Reshaping a nanobody against a DUF5655 protein

Our target was a DUF5655 domain-containing protein from Eubacteriales, and the sequence used may cover just one domain of it.

Target sequence: MDQEKLDLFFAKKPQLKSLFLTLDGMLRQRYGSLFFKVQKSQISFCDPRPFCWVWLPIRDGIKGRPEEYLVVSFGLDHEIRHSRLIEAVEPYPGRWTHHTIVSKETELDEELMGWILEAHEWMVNK

The site was a set of strands and their neighbouring loops. The strands offered nonpolar side chains, including W55, V71, I86, V89 and I101, alongside H99 and the acidic E87. The loops added a polar stretch from Q39 to Q42, a segment bearing I58 and R59, and a turn from E90 to Y92.

Starting nanobody: QVQLQESGGGLVQPGGSLRLSCAASGTDLGLNSIGWYRQAPGKERELVASIFKLGDLHYAESVEGRFTISRDNVKNTLYLQMNSLKPEDTAMYYCRDMTTKSWGQGTQVTVSS

The two are predicted to dock like this:
């Protein structure tokens, strides 16, 4: 884990780092070879290919959204329609990326984890 | 009707820069997931950079650090600043509104000495 890159990624929103680490811990508990890569605009969870991404929003103060949140996204071979998934887009035929927000630890629940585990399974089998 | 019009392509030497523009009408780029794709001869279109609806930015690994996607909501225009261009960046570049599934007609970028 590259602590320096992680601190820089969350420098303006340090409380979101703890939320990210909770997610990392939950995924690492399931996948012993899991790692993440910190890039300028995103963090990707890999085992060994990317299957789940974490982003910070570009803009704050968007009406109807929490004050601080992570954007969590994951890819599947199909669209899931659910009120919690703010967006689902198909960048390539048969590849759907789903985007949701997480503002507190209680939102790292079995429903979200179930979708991320499904995304991991799709990544392994393609 | 959604219309996307790309411009700014051309011939440039390796190491050079270009700025692509995509003017939109019939859609609000500020509310949608939008991006740039490219297609090199004999290859499938690939996503190069995007701004998703939640504001999350994505770059293909091959262009990260060299390309910058941005949006001017007043002009309803998407941009791609391309720096440190390589011959491998030669392609037709397309603007796409992913929310409406609309494509532009494309603008050619050729990187050659």
């Amino acid at each position: 884990m590259d602590q320096e890159k992680l601190d820089l990624f969350f420098a303006k929103k340090p409380q979101l780092k703890s939320l990210f680490l909770t997610l990392d811990g939950m995924l690492r508990q399931r996948y012993g070879s899991l790692f993440f890569k910190v890039q300028k605009s995103q963090i990707s969870f890999c085992d060994p290919r990317p299957f789940c991404w974490v982003w910070l929003p570009i803009r704050d103060g968007i009406k109807g959204r929490p004050e601080e949140y992570l954007v969590v996204s994951f890819g599947l071979d199909h669209e899931i329609r659910h009120s919690r998934l703010i967006e689902a887009v198909e960048p390539y035929p048969g590849r759907w990326t789903h985007h949701t927000i997480v503002s507190k630890e209680t939102e790292l629940d079995e429903e979200l984890m179930g979708w991320i585990l499904e995304a991991h399974e799709w990544m392994v089998n393609k | 009707q959604v219309q996307l019009q790309e411009s700014g392509g051309g011939l440039v030497q390796p190491g050079g820069s270009l700025r692509l523009s995509c003017a939109a009408s019939g859609t609000d780029l500020g509310l949608n997931s939008i991006g740039w794709y490219r297609q090199a001869p004999g290859k499938e279109r690939e996503l190069v950079a995007s701004i998703f609806k939640l504001g999350d930015l994505h770059y293909a690994e091959s262009v990260e650090g060299r390309f910058t996607i941005s949006r001017d909501n007043v002009k309803n225009t998407l941009y791609l600043q391309m720096n440190s261009l390589k011959p491998e960046d030669t392609a037709m570049y397309y603007c796409r509104d992913m929310t409406t599934k609309s494509w532009g007609q494309g603008t050619q970028v050729t990187v050659s000495s």

Positions are numbered sequentially along each chain, without an antibody numbering scheme. Every structure and outcome here was predicted by a model, and none was tested experimentally.

The nanobody began with CDR2 doing much of the touching, its F52, L54 and D56 lying against the target's strands. Its CDR1 reached the target's E87, while CDR3 and the framework met the loops. A script chose the swaps, and each mutant was built on and compared with the best design so far, which I'll call the working design.

1. L54K+R96Q was strongly disfavored by the calculation. The binder's L54, in CDR2, had rested on the target's V71, I86, H99 and I101, and its R96, in CDR3, had hydrogen-bonded to the target backbone at E90 and P91. The mutant had no reliable placement. A charge on a largely nonpolar patch could be costly, but so could shortening the arginine, and the pair left the cause open.

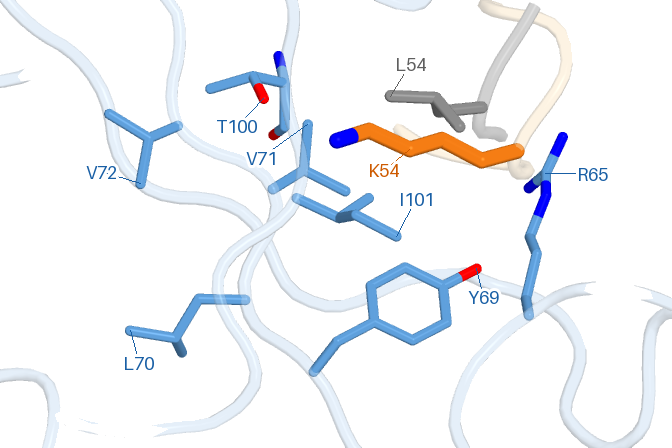
L54K, overlaid on the earlier design's pose near target V71, T100 and I101, with the old side chain gray, the new one orange and target residues blue. These views use one predicted model apiece and draw its polar contacts as dashes; a bond that most other predictions lack is treated as absent in the text.

2. K53H+R96K was predicted to diminish binding sharply. The binder's K53, in CDR2, had lain against the target's E87 and hydrogen-bonded to it through its own backbone. Lysine at 96 preserved a positive charge but gave up arginine's broad hydrogen-bonding tip. The model could not settle on a complex, and either swap might have been responsible.

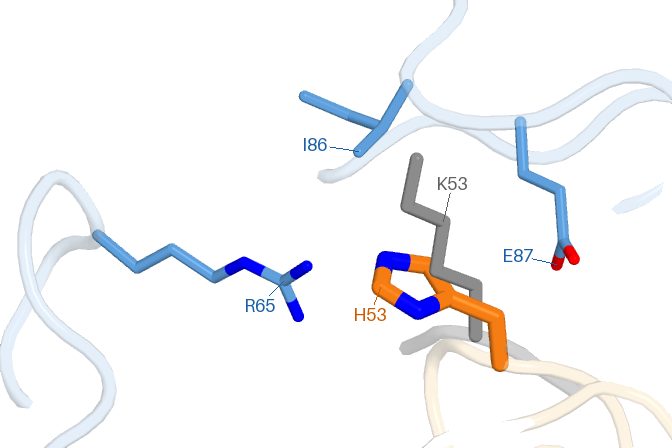
K53H beside target R65, I86 and E87.

3. With F52Q, predicted binding fell steeply. The binder's CDR2 phenylalanine had covered the target's V89, T97 and H99, and with glutamine no dependable pose emerged. This stretch of strand probably needed the broad, nonpolar face of the ring, which a flexible amide could not supply.

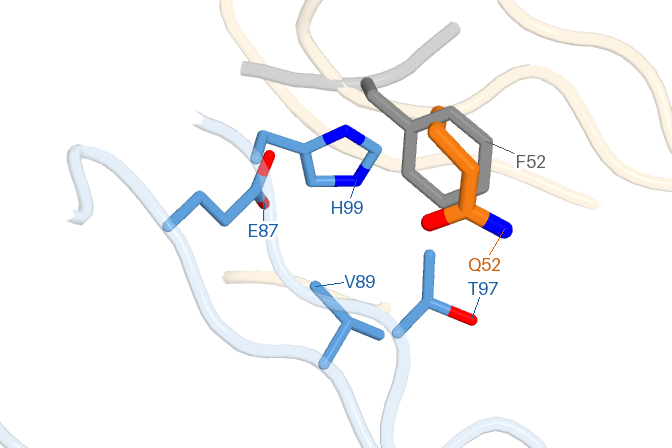
F52Q with target V89, T97 and H99.

4. K53H, this time alone, was heavily disfavored by the calculation. Again the docking was uncertain, so this swap sufficed to cause a loss like that of mutant 2. Histidine is shorter than lysine and usually neutral, and presumably made a poorer neighbour for the target's acidic E87.

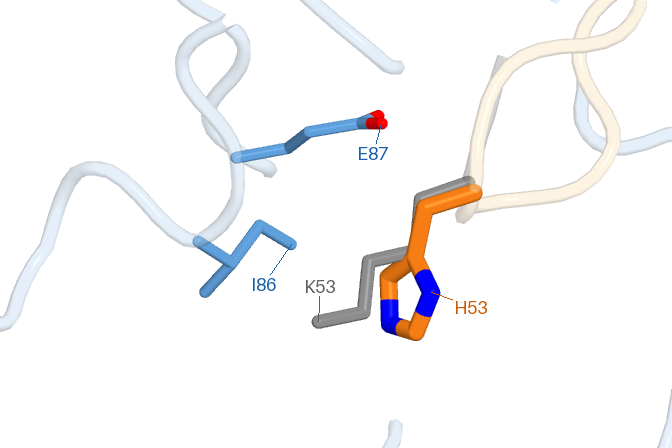
K53H next to target I86 and E87.

5. K53G was predicted to diminish binding greatly. Glycine could in principle still make the backbone hydrogen bond to the target's E87, yet no convincing complex formed. Taken with the histidine result, this suggested that the long, positive side chain itself mattered.

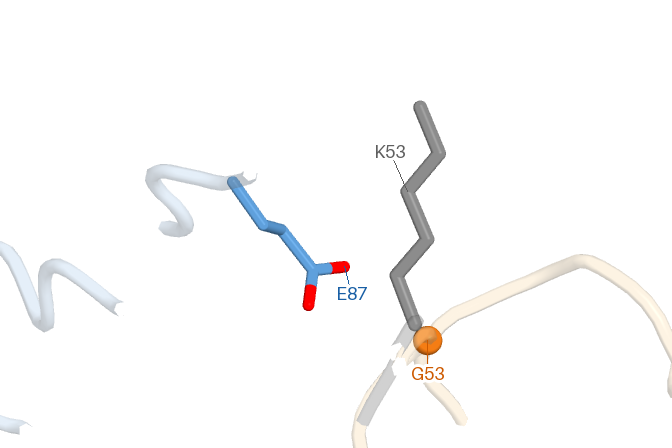
K53G and target E87.

6. Y59H left predicted binding essentially unchanged. The binder's tyrosine, at the end of CDR2, had only grazed the target's S41, and histidine grazed S41 and Q42. The binder's R96 also lost its bonds to the target backbone, a hint that these were not indispensable. The starting sequence remained the working design.

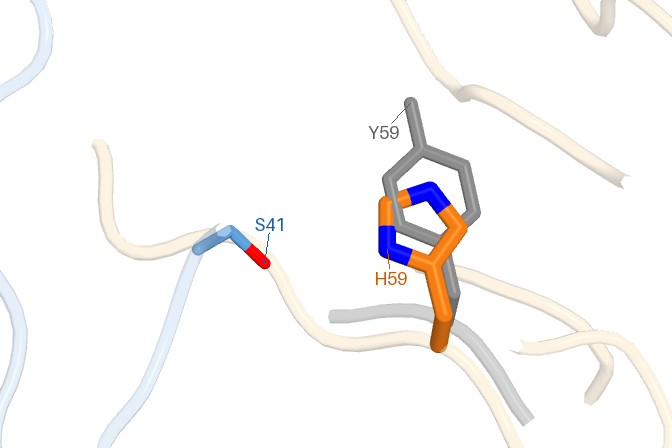
Y59H near target S41.

7. The calculation disfavored D56W by a clear margin. The binder's aspartate, in CDR2, had touched the target's W55 and V71 and hydrogen-bonded to H99. Tryptophan lay against the target's I58, Y69, V71 and H99 instead, giving up that bond and the W55 contact. The binder's L54 lost hold of target H99 and I101, and a new salt bridge from binder E61 to target K37 did not make up the difference. The bulky ring may have crowded the leucine out of place.

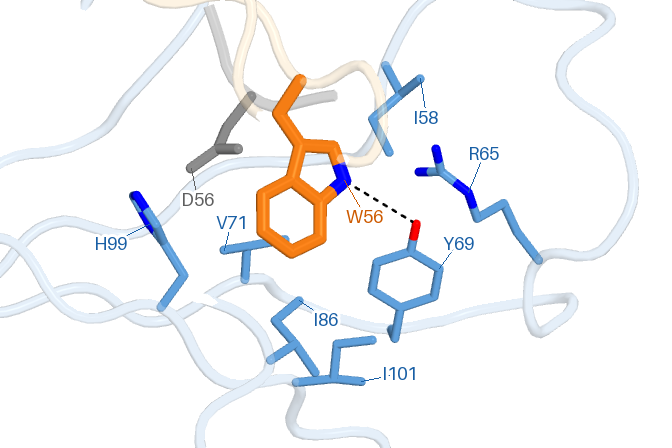
D56W among target I58, Y69, V71 and H99.

8. For S33D+D56S, the prediction was a large drop in binding. The binder's S33, in CDR1, had hydrogen-bonded to the target's E87, so aspartate would have set one negative charge beside another. Serine at binder position 56 offered less surface to the target's W55 and V71. Both were plausible costs, but the mutant gave no trustworthy pose to distinguish them.

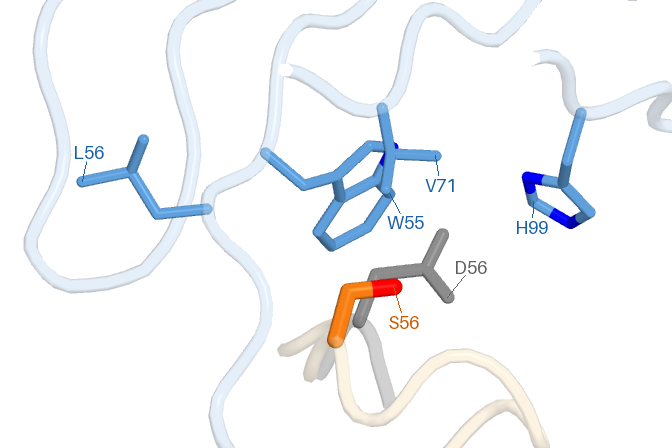
D56S with target W55, V71 and H99.

9. S33Y+D56W was strongly disfavored by the calculation, and the model lost a definite binding arrangement. D56W alone had cost less, so the tyrosine, by itself or in combination, seemed to deepen the loss. There may have been no room for a ring where the binder's small serine met the target's E87.

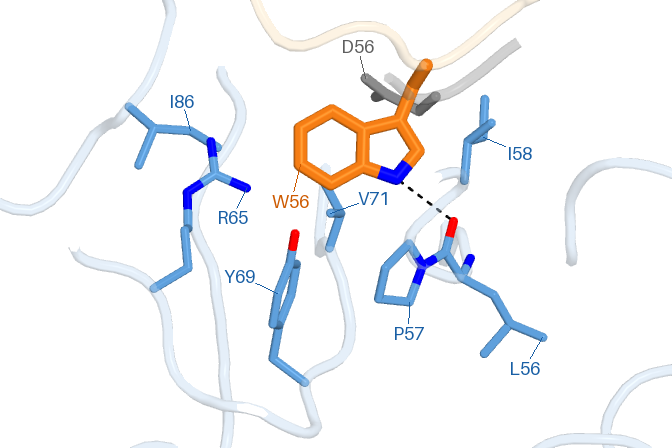
D56W beside target I58, Y69 and V71.

10. G55E was predicted to boost binding. The binder's CDR2 glycine had scarcely reached the target's I58. Glutamate lay along the target's I58 and R59, formed a salt bridge with R59, and made a backbone-to-backbone hydrogen bond with I58. Elsewhere, binder L57 bonded through its backbone to target W55, binder Y59 settled on target S41, and binder E61 paired with target K37, although binder H58 left target W55. An acid beside this basic loop may have helped seat CDR2 as a whole. This mutant became the working design.

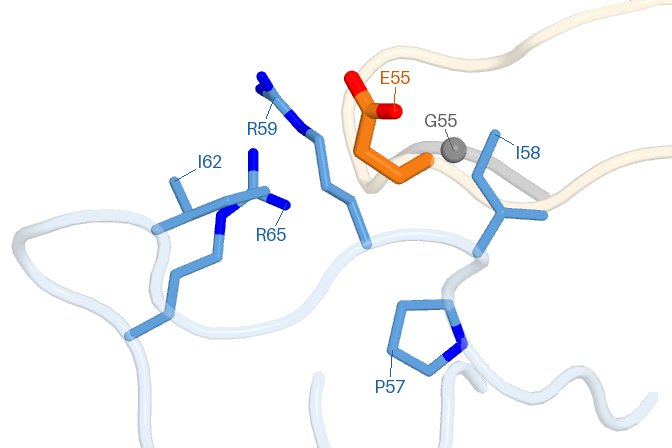
G55E alongside target P57, I58 and R59.

11. The calculation came out heavily against S33P. Proline removed the binder hydroxyl that had been available to the target's E87 and constrained the CDR1 backbone, and no credible pose remained. Every replacement of this serine so far had come with a large loss, but here the swap stood alone, pointing to a need for a small hydrogen-bond donor.

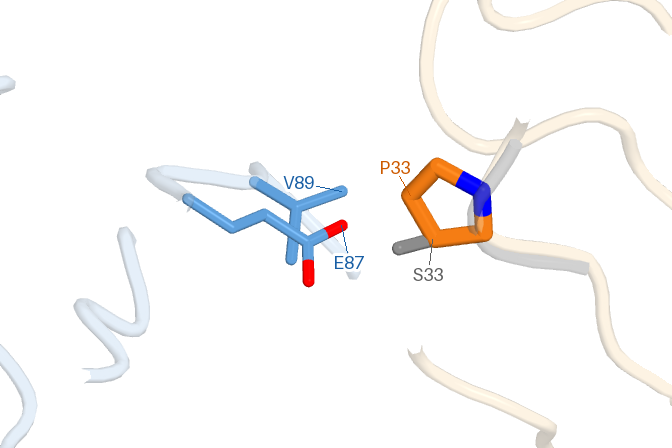
S33P, overlaid on the earlier design's pose, near target E87 and V89.

12. L54V+L57M was predicted to diminish binding markedly. In the working design, the binder's L54 spanned the target's R65, V71, I86, H99, T100 and I101. The shorter valine made a backbone bond to R65 but no longer reached T100 or I101. Methionine kept the leucine's contact with target I58 while losing the backbone bond to target W55. The binder's D56 also let go of target V71 and H99, and binder R71 came near the like-charged target R59. An underfilled patch was a reasonable explanation, though neither swap was isolated.

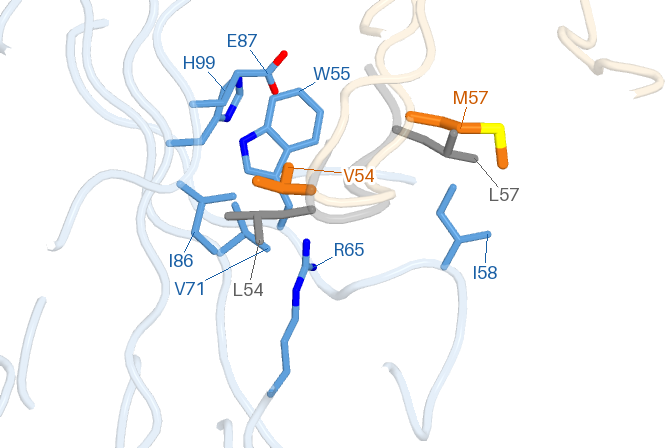
L54V+L57M with target W55, I58, V71, I86 and H99.

13. L54I+R96H was also strongly disfavored by the calculation. Isoleucine retained much of the leucine's footprint and made backbone bonds to the target's R65 and E87, but missed the target's I101. Histidine at binder position 96 had no lasting contact with the target, where arginine had reached the backbone of E90 and P91. Both swaps sacrificed something, so the loss could not be assigned to one.

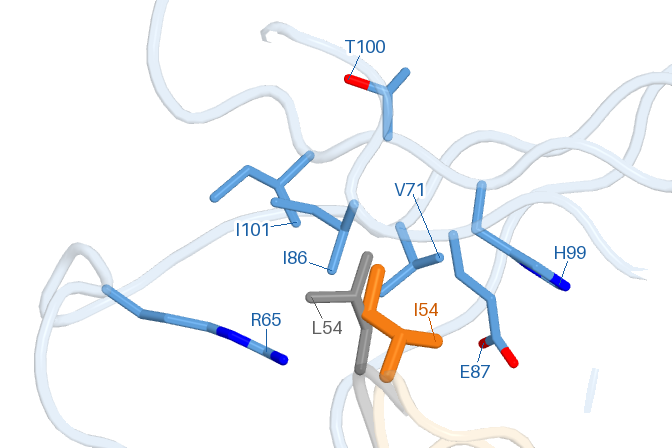
L54I among target V71, I86, H99, T100 and I101.

14. H58G+M98I was favored by the calculation. The binder's H58, in CDR2, had hydrogen-bonded to the target's Q42, whereas glycine only skimmed the target's S41, Q42 and W55. In CDR3, isoleucine rested on the target's V89 as methionine had. Binder E55 stopped leaning on target R59, and binder D56 moved near the like-charged target E87. These contacts did not explain the gain, and both swaps entered the working design together.

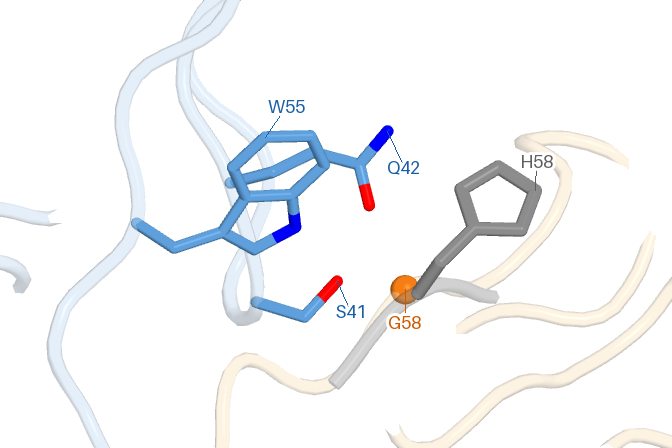
H58G near target S41, Q42 and W55.

15. On its own, L54I was predicted to diminish binding severely. Isoleucine still touched the target's V71, I86 and H99 and made backbone bonds to R65 and E87, but it lost T100 and I101. Nearby, binder F52 came away from target E87, and binder K53 lost a backbone bond to target R65. Leucine and isoleucine are isomers, so shape was the likely issue: branching next to the backbone, as in valine too, seemed to fit this patch poorly.

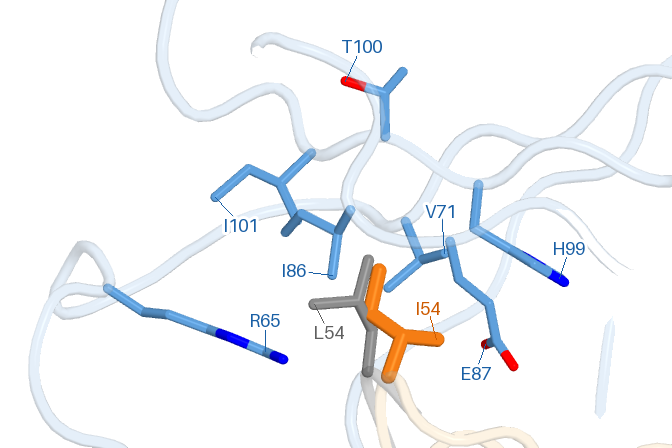
L54I with target R65, V71, I86, H99, T100 and I101.

16. K53G, tried in the updated working design, was again strongly disfavored by the calculation. The binder's lysine had been lying against the target's E87, with backbone bonds to E87 and R65, and without it the pose became uncertain. The gains elsewhere apparently had not made this side chain expendable.

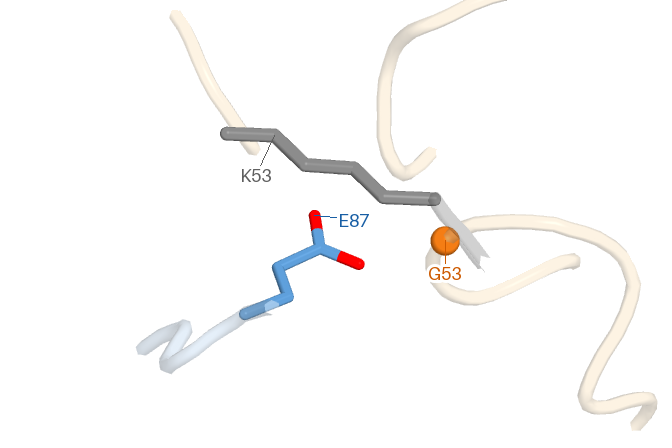
K53G beside target E87.

17. Y59R+R96L brought a steep fall in predicted binding. By then the binder's Y59 rested on the target's S41 and made a backbone bond to Q42, while its R96 bonded to the target backbone at P91. Arginine added charge beside a loop that already carried the target's K40, and leucine's side chain could donate no hydrogen bond. With no reliable complex to inspect, the cause stayed unresolved.

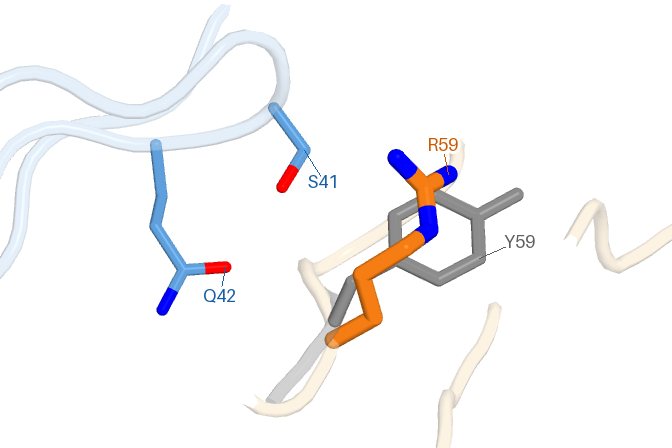
Y59R, overlaid on the earlier design's pose, near target S41 and Q42.

18. The calculation favored D56I. The binder's aspartate had been hydrogen-bonded to the target's H99, but it also sat close to the negative E87 and against the nonpolar W55 and V71. Isoleucine kept the W55 and V71 contacts and shed both the bond and the charge. Binder K101 gained contact with target E90, while binder residues 52 to 54 loosened slightly. Relieving repulsion with a nonpolar side chain, without tryptophan's bulk, probably outweighed the lost bond. The swap joined the working design.

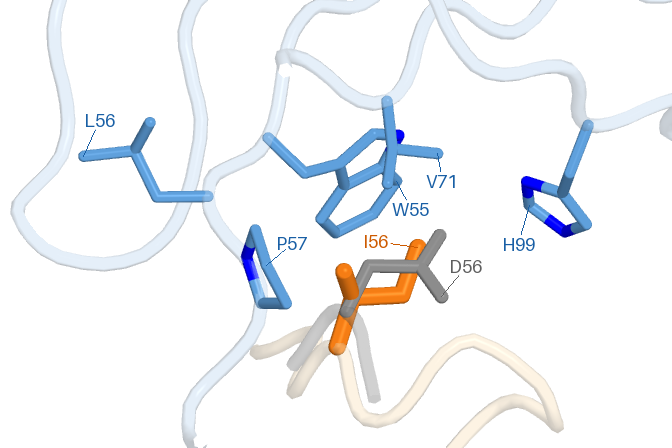
D56I against target W55, V71 and H99.

19. L57F made no appreciable difference to predicted binding. The binder's leucine and the phenylalanine replacing it both lay against the target's I58, suggesting that either nonpolar shape would serve. The working design kept its leucine.

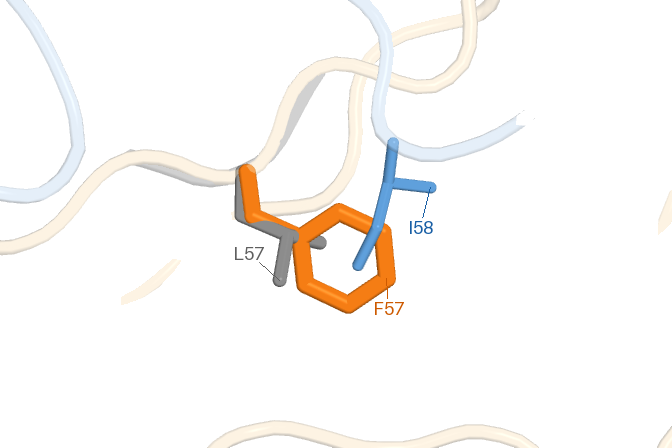
L57F beside target I58.

The best design overall was mutant 18, carrying G55E+D56I+H58G+M98I. Its modelled interface was a confident one, and it was predicted to bind far better than the starting nanobody.

Final sequence: QVQLQESGGGLVQPGGSLRLSCAASGTDLGLNSIGWYRQAPGKERELVASIFKLEILGYAESVEGRFTISRDNVKNTLYLQMNSLKPEDTAMYYCRDITTKSWGQGTQVTVSS

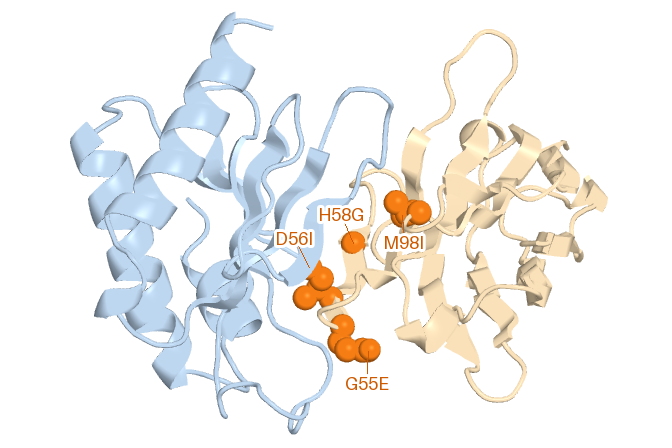
The whole final complex, with the target pale blue, the binder pale orange and side chains that differ from the start shown as orange spheres.

So what did this target want? The predictions favored a CDR2 closely fitted to its strands: the binder's aromatic F52 over target V89 and H99, leucine specifically at binder position 54 on target V71, I86, H99 and I101, and a medium-sized nonpolar residue at binder position 56 on target W55 and V71. Around the target's E87, they favored the binder's small, polar S33 and long, positive K53. Glutamate was preferred to glycine at binder position 55, where the backbone bond to target I58 persisted although the salt bridge to R59 did not.

At the edges, binder position 57 tolerated leucine or phenylalanine, and G58 and I98 were supported only as a pair. The binder's R96 looked prudent to keep, though it was never swapped alone. The framework's Y37, L47, E61 and E64 also met the target, but went untested. What the predictions advised against was an amide at binder position 52, histidine or glycine at 53, branching next to the backbone at 54, tryptophan at 56 and proline at 33.